The target is a periplasmic protein, possibly a single domain of it: MAAARVAFEANVDGREVWCSVSLDALNDHFGNNGTSSHDLLSAFEGGRVQIEEAARRALERNHGQSVELETNDFKTSRSM

Our starting binder is an antibody Fv: VH: EVKLVESGGGLVQPGGSRKLSCAASGFTFSDYHMAWVRQAPGKGPEWVAFINSNGNKKYYADTVTGRFTISRENAKNTLYLEMSSLRSEDTAMYYCARIPRGNSPPPAMDYWGQGTSVTVSS VL: DVVMTQTPLSLPVSLGDQASISCRSSQSLVLSGQPTYLHWYLQKPGQSPKLLIYKVSNRFSGVPDRFSGSGSGTDFTLKISRVEAEDLGVYFCSQTLILPWTFGGGTKLEIK

Computed backbone of the complex, before any changes:
Amino acid sequence: MAAARVAFEANVDGREVWCSVSLDALNDHFGNNGTSSHDLLSAFEGGRVQIEEAARRALERNHGQSVELETNDFKTSRSM
Amino acid sequence: EVKLVESGGGLVQPGGSRKLSCAASGFTFSDYHMAWVRQAPGKGPEWVAFINSNGNKKYYADTVTGRFTISRENAKNTLYLEMSSLRSEDTAMYYCARIPRGNSPPPAMDYWGQGTSVTVSS
Amino acid sequence: DVVMTQTPLSLPVSLGDQASISCRSSQSLVLSGQPTYLHWYLQKPGQSPKLLIYKVSNRFSGVPDRFSGSGSGTDFTLKISRVEAEDLGVYFCSQTLILPWTFGGGTKLEIK
Repeated sequence: MAAARVAFEANVDGREVWCSVSLDALNDHFGNNGTSSHDLLSAFEGGRVQIEEAARRALERNHGQSVELETNDFKTSRSM
Repeated sequence: EVKLVESGGGLVQPGGSRKLSCAASGFTFSDYHMAWVRQAPGKGPEWVAFINSNGNKKYYADTVTGRFTISRENAKNTLYLEMSSLRSEDTAMYYCARIPRGNSPPPAMDYWGQGTSVTVSS
Repeated sequence: DVVMTQTPLSLPVSLGDQASISCRSSQSLVLSGQPTYLHWYLQKPGQSPKLLIYKVSNRFSGVPDRFSGSGSGTDFTLKISRVEAEDLGVYFCSQTLILPWTFGGGTKLEIK
């Protein structure tokens, strides 16, 4: 089974940077219960603000260059 | 100017192994993500594998997961595809392709090499 | 996986004709506030694919303005306003919204 990902653009300092987020991250954090591509995109739409925030943080660490977000890029408020 | 040259293909028996190389020139290799795409005779292209610019993220099509490994040596401007447990359905022309990043790039494989042929037959 | 379906399979033309090639995705490629990740390639005989159009309608570097792309949702079209001999070959649509990235089966543009 391929690890599905959804592509998106993030804007950083006036730059449009092509990024992605994994299926696992969408399942773990944004309530994706189905396996269809429609369910995957619905989960992305529902979590869009958080995905964009996680992308901004990851892009800052990656010098404004494209990032591939995974489950662990979506930190909880609980400190480990 | 942008140039990608694949090598390492050829005839191989089922169950065999091959390592493909892709030599890059005319651009700063380490600034680009890379992919392998294959095309069987008379068919559309099939994405095989992806590697990000620094090599720490790798993704594979289900058809090759566990059998193929993508890698890169940025110091040598070279992309690799290690193929093992080859099957007849792996017979194809194999292309490397670059994927731009930065400001408003095409979100696509923008330049492809000329390809190297892999034939899996007894 | 997103299935990309092209029609027609073969498109015979005379030089100077307008040509139109259709691509349909098995699901909508729209995400709110995001570009549509639908692209077109030309593969001339004996060559690798070359990018023509990205994000539905943007011409890649060096691509003549006789090539144009349009569409939304699941239905996309590539048009060539006046076919020249150098335009002959197989055209592929491609999506990069959802990994695995997928391609259409191709449309062969050929002389009548």

We label binder residues HC or LC, for heavy or light chain, numbered sequentially along each; residues without a label are the target's. The site spans strands bearing Arg5 to Glu9 and Trp18, a helical face around Leu41 and Phe44, and a loop running from Gln65 to Glu70. Every structure and change in binding here is computed, not measured. Each design is built on, and compared with, the best so far, which we call the reference.

We begin with LC Leu31Ile + LC Gly33Glu, predicted to perform on par with the reference. In CDR-L1, isoleucine covers Leu41, Phe44 and Glu45 just as leucine does. The glutamate leans on Arg48, which glycine only grazes, but this brings no net gain, and we keep the starting sequence.

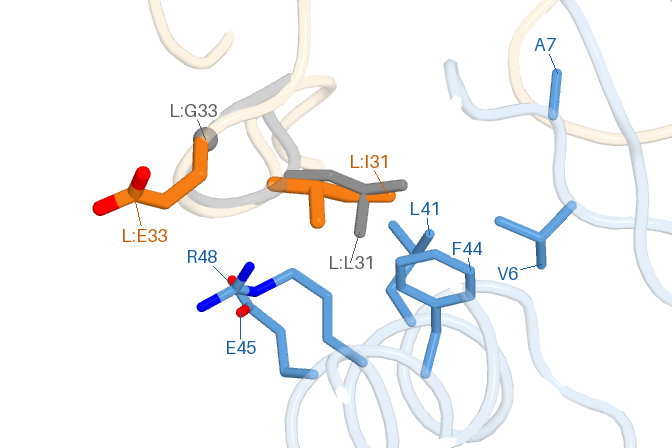
LC Leu31Ile + LC Gly33Glu near Leu41, Phe44, Glu45 and Arg48, with old side chains gray, new ones orange and target residues blue. Dashes in these pictures mark polar contacts in a single prediction; only those that persist from model to model count as bonds in the text.

The HC Pro105Arg + LC Val30Tyr change is neutral for predicted binding. The CDR-H3 proline only brushes Glu16, and the CDR-L1 valine only brushes Glu45. Neither replacement finds a lasting partner, so these positions seem peripheral, and the reference stands.

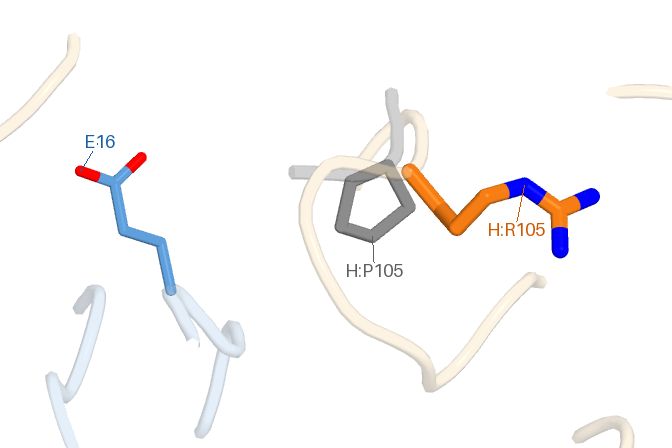
HC Pro105Arg beside Glu16.

HC Ile99Met + LC Ile98Asp yields a binder expected to grip the target far less firmly. The CDR-H3 isoleucine rests on Trp18 and the CDR-L3 isoleucine on Leu41. The variant cannot be placed reliably, so its contacts are unknown. Putting a carboxylate against leucine is a plausible cost, though the methionine may contribute.

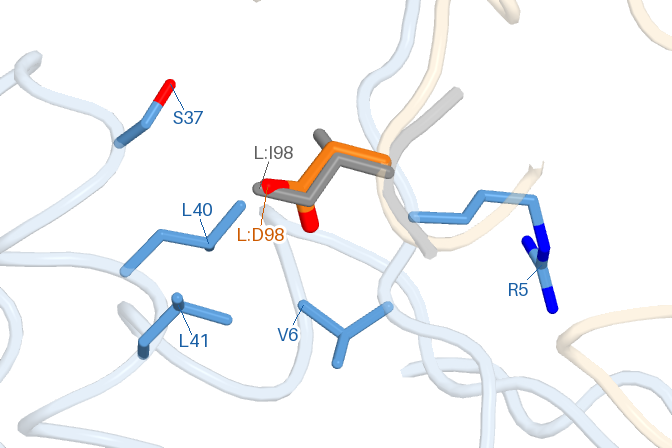
LC Ile98Asp, laid onto the reference pose, near Val6, Leu40 and Leu41.

With HC Lys57Gln + LC Leu99Arg, the modelled interaction is favoured. In CDR-H2, glutamine trades lysine's salt bridge to Glu70 for hydrogen bonds to Glu70 and the Glu68 backbone. In CDR-L3, arginine preserves the backbone pairing with Arg5 and adds a salt bridge to Glu68, which may offset having the positive Arg5 so close. This pair becomes the reference.

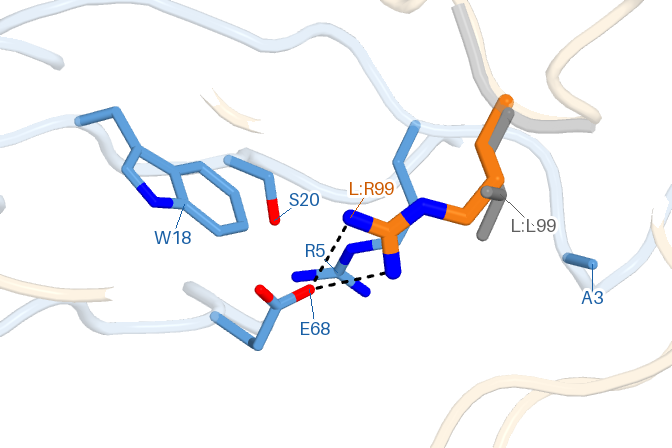
LC Leu99Arg among Arg5, Trp18 and Glu68.

We try HC Tyr59Ile + LC Val30His, and predicted binding rises. In CDR-H2, isoleucine gives up tyrosine's hydrogen bonds to Arg5 and Glu70, still lies against Arg5 and Glu68, and reaches Ala3. LC Arg99 now touches Ala3 and Ala4, while the histidine has no stable contact. A snugger fit near the target's N-terminus may explain the gain. We carry both forward.

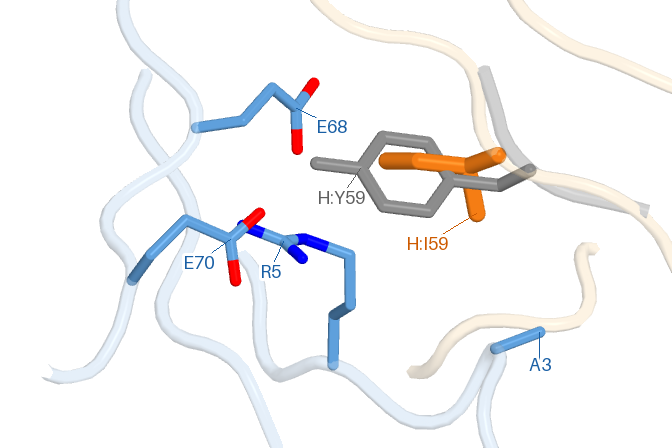
HC Tyr59Ile with Ala3, Arg5, Glu68 and Glu70.

The HC Arg101His + HC Pro107Val design is predicted to perform worse than the reference. Both positions are in CDR-H3. Histidine stays against the target's loop but loses arginine's hydrogen bond to Gln65 and its backbone pairing with Ser66. Valine still meets Trp18, though removing proline may loosen CDR-H3. We keep neither.

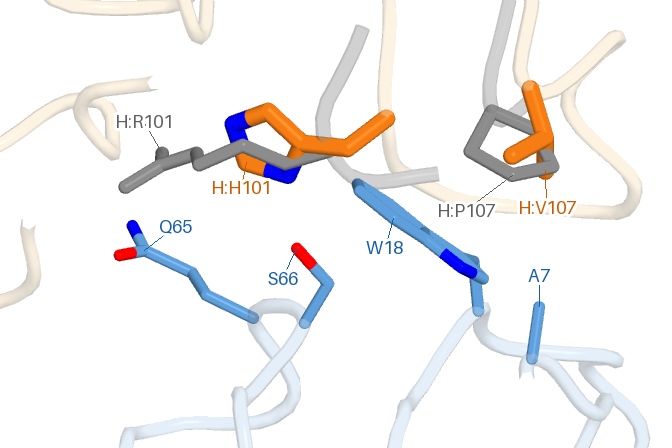
HC Arg101His + HC Pro107Val near Trp18, Gln65 and Ser66.

At the same positions, HC Arg101Lys + HC Pro107Phe hurts predicted binding badly, and no dependable pose emerges. Lysine retains the charge without arginine's range of hydrogen bonds, and phenylalanine may be too bulky beside Trp18. We cannot separate those explanations.

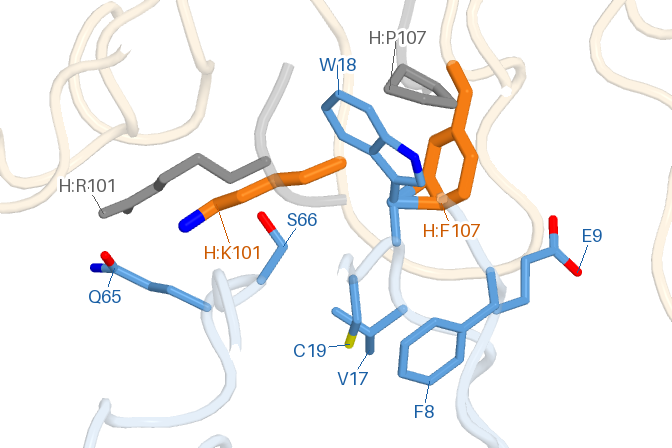
HC Pro107Phe + HC Arg101Lys near Trp18, Gln65 and Ser66.

LC Leu31Tyr + LC Tyr37Ala gives a binder computed to hold the target much more weakly, again with an uncertain placement. Alanine removes a CDR-L1 side chain that lies over Ala7 and Phe8 and hydrogen-bonds to the Glu9 backbone. The new tyrosine, meanwhile, would bring a hydroxyl toward the greasy surface of Leu41 and Phe44. Either could be costly.

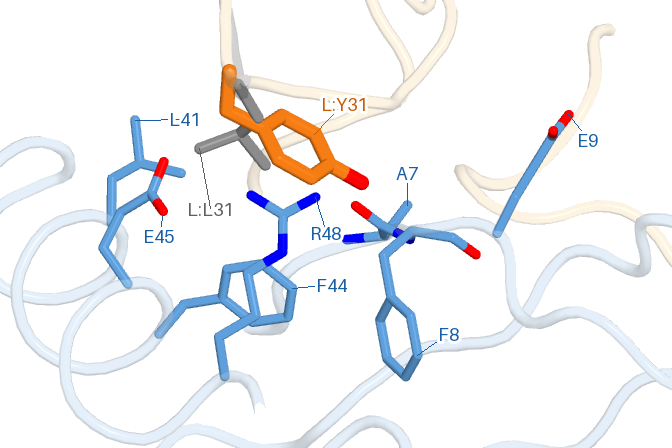
LC Leu31Tyr, laid onto the reference pose, near Phe8, Leu41 and Phe44.

Under LC Lys55Leu + LC Ile98Pro, the interaction is expected to be strongly disfavoured. No trustworthy complex is available, so we reason from the old contacts. Leucine cannot form the CDR-L2 lysine's salt bridge to Glu9. Proline replaces the isoleucine nestled against Ser37 and Leu41, and may distort CDR-L3 between residues that pair with the target's backbone.

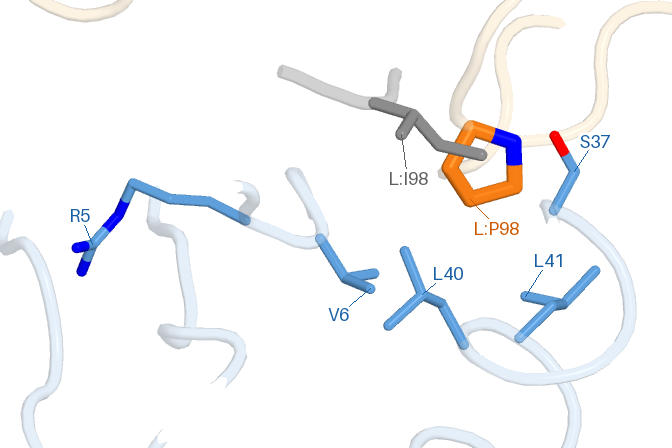
LC Ile98Pro beside Val6, Ser37, Leu40 and Leu41.

Next is HC His33Asp + LC Leu31Phe, and binding rises sharply in the prediction. In CDR-H1, aspartate keeps the hydrogen bond to Ser66 while leaving Trp18. Phenylalanine holds on to Leu41 and Phe44, lets go of Glu45, and reaches Val6 and Phe8. Its ring appears to fill a hydrophobic pocket between strand and helix. HC Ser104 also gains hydrogen bonds to Glu9 and the Glu16 backbone. The credit belongs to the pair, our new reference.

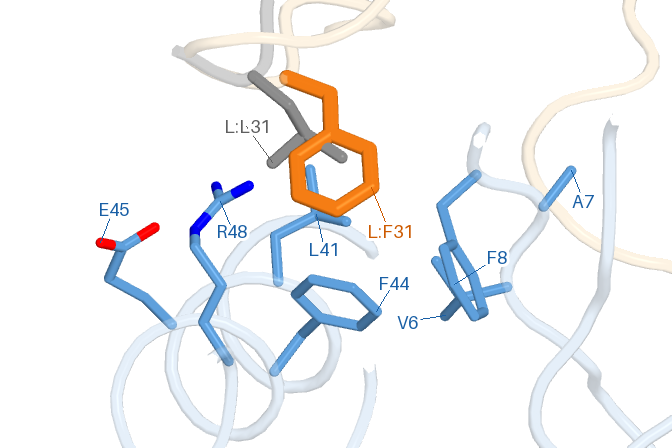
LC Leu31Phe among Val6, Phe8, Leu41 and Phe44.

HC Gln57Tyr + HC Pro105His performs far worse than the reference in the model. Tyrosine engages Arg5 and Glu70 but drops glutamine's bond to the Glu68 backbone, and histidine merely skims Trp18. HC Asp33 loses Ser66 and sits near the like-charged Glu68, while HC Ser104 loses Glu9. The new contacts seem to come at the expense of the surrounding fit.

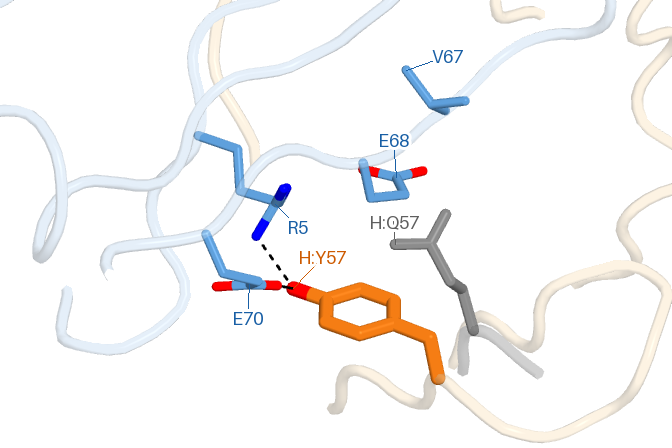
HC Gln57Tyr with Arg5, Glu68 and Glu70.

The LC Phe31Leu + LC Arg99Leu change, which restores both starting leucines, is predicted to hurt binding greatly. LC Leu31 returns to Glu45 and no longer reaches Val6 or Phe8. LC Leu99 keeps the backbone pairing with Arg5 but has no salt bridge to Glu68. This supports the ring and the arginine together, without telling us the share of each.

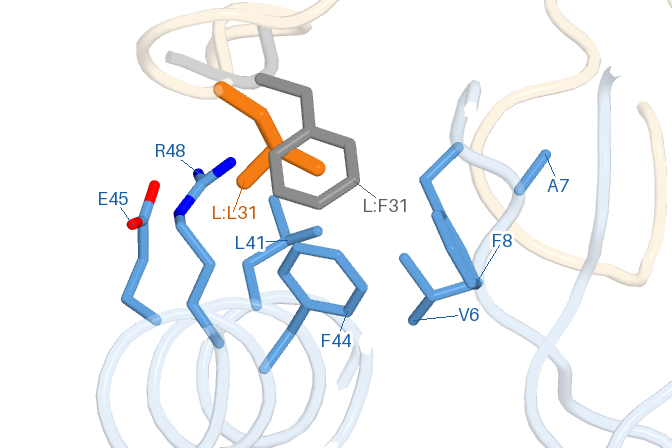
LC Phe31Leu near Val6, Phe8, Leu41, Phe44 and Glu45.

HC Asn103Tyr + LC Gln34Tyr yields a much looser predicted grip. In CDR-H3, asparagine touches Arg15 and bonds to the Glu16 backbone, whereas tyrosine makes no sustained contact, and neighbouring HC Ser104 loses its bonds too. In CDR-L1, tyrosine gains Phe44 and Glu52 but forfeits glutamine's bond to the Glu9 backbone. Added bulk apparently cannot replace these polar links.

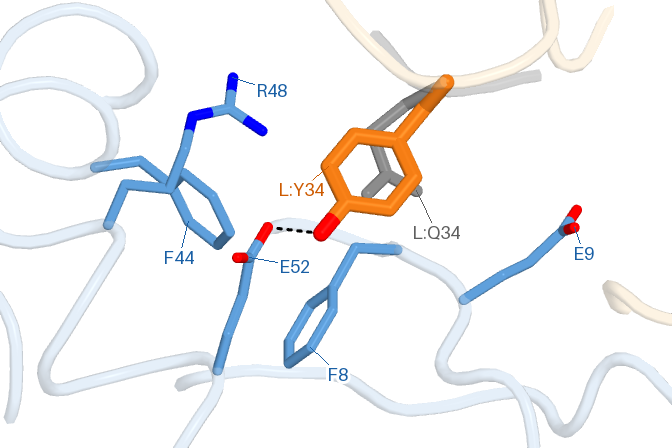
LC Gln34Tyr with Phe8, Glu9, Phe44 and Glu52.

With HC Phe50Tyr + HC Ser53Leu, both in CDR-H2, the computed interaction is heavily disfavoured. Tyrosine stays against Trp18 and Glu68 and adds a hydrogen bond to the latter. Leucine touches Gln65 but cannot bond to it as serine does. Burying a hydroxyl or crowding the loop might matter, but the contacts do not account for so large a drop.

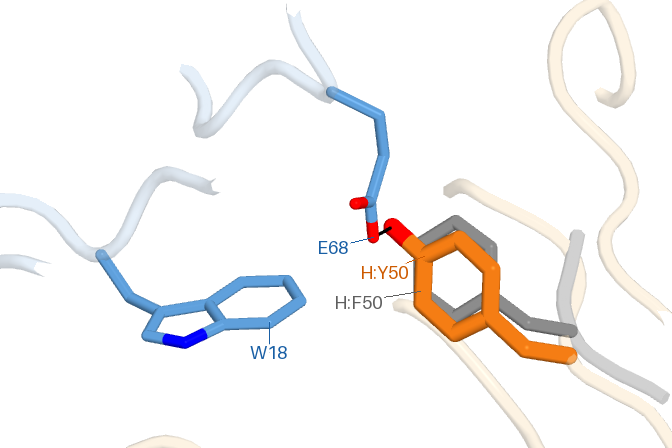
HC Phe50Tyr beside Trp18 and Glu68.

We try HC Ser104Met + LC Ser28Val, and predicted binding drops steeply. The CDR-H3 serine bonds to Glu9 and pairs with the Glu16 backbone; the CDR-L1 serine bonds through its backbone to Ser37. Neither replacement stays in touch with the target, and HC Asp33 loses Ser66. Even backbone contacts, it seems, can depend on the side chain.

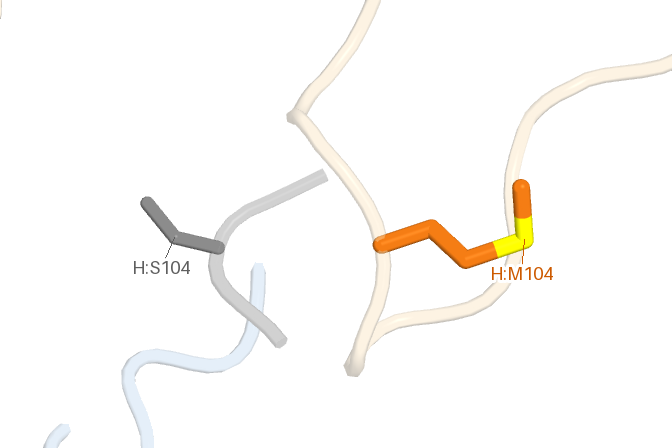
HC Ser104Met, with the old binder laid onto the new pose and no target residue close enough to draw.

The HC Ser104Asn + LC Tyr37Trp design is expected to fare far worse than the reference. Asparagine, although polar, hardly reaches Glu9 or Glu16. Tryptophan extends beyond tyrosine's contact with Ala7 to Phe8, Glu9 and Trp18, and bonds to the Ala7 backbone. Yet HC Asp33 parts from Ser66 and HC Phe50 from Trp18, so the larger side chains may displace the heavy chain.

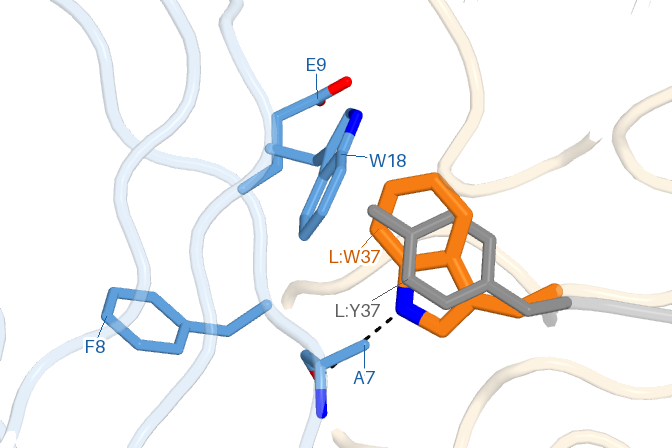
LC Tyr37Trp with Ala7, Phe8, Glu9 and Trp18.

The best design overall therefore carries HC His33Asp + HC Lys57Gln + HC Tyr59Ile + LC Val30His + LC Leu31Phe + LC Leu99Arg. It is predicted to bind far better than the start, with a confidently modelled interface.

Here is its sequence: VH: EVKLVESGGGLVQPGGSRKLSCAASGFTFSDYDMAWVRQAPGKGPEWVAFINSNGNQKIYADTVTGRFTISRENAKNTLYLEMSSLRSEDTAMYYCARIPRGNSPPPAMDYWGQGTSVTVSS VL: DVVMTQTPLSLPVSLGDQASISCRSSQSLHFSGQPTYLHWYLQKPGQSPKLLIYKVSNRFSGVPDRFSGSGSGTDFTLKISRVEAEDLGVYFCSQTLIRPWTFGGGTKLEIK

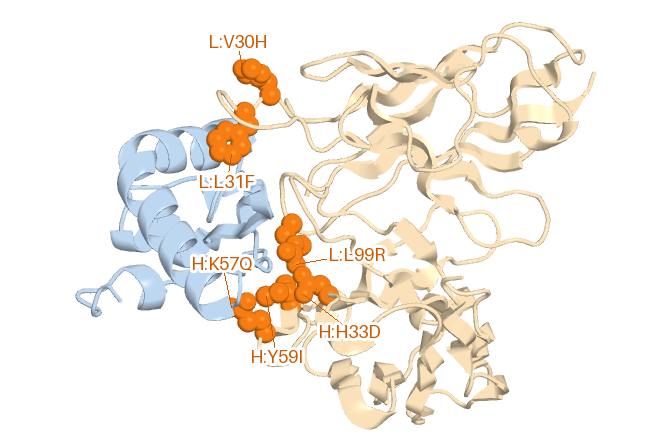
The whole final complex, target pale blue and binder pale orange, with side chains that differ from the start as orange spheres.

So what does this target want? Our substitutions all come in pairs, so preferences at single positions remain inferences. The predictions favour phenylalanine at LC 31, spanning Val6, Phe8, Leu41 and Phe44, with a hydrophobic isoleucine at LC 98 against the helix and tyrosine at LC 37 over Ala7. They favour preserving the backbone pairing of LC 97 and LC 99 with the target's strand, with arginine at LC 99 reaching Glu68.

Around that acidic residue, they favour HC Phe50, HC Gln57 and HC Ile59. Elsewhere they prefer modest polar side chains that hydrogen-bond precisely: HC Asp33 to Ser66, HC Ser53 to Gln65, HC Asn103 and HC Ser104 to the Glu9 and Glu16 region, and LC Gln34 to the Glu9 backbone. HC Arg101 and HC Pro107 are best retained.

The predictions caution against aspartate or proline at LC 98, stripping or enlarging LC Tyr37, and swapping those polar residues for bigger ones. On this surface, extra bulk looks useful where there is a hydrophobic pocket to fill, and risky where it displaces a hydrogen bond.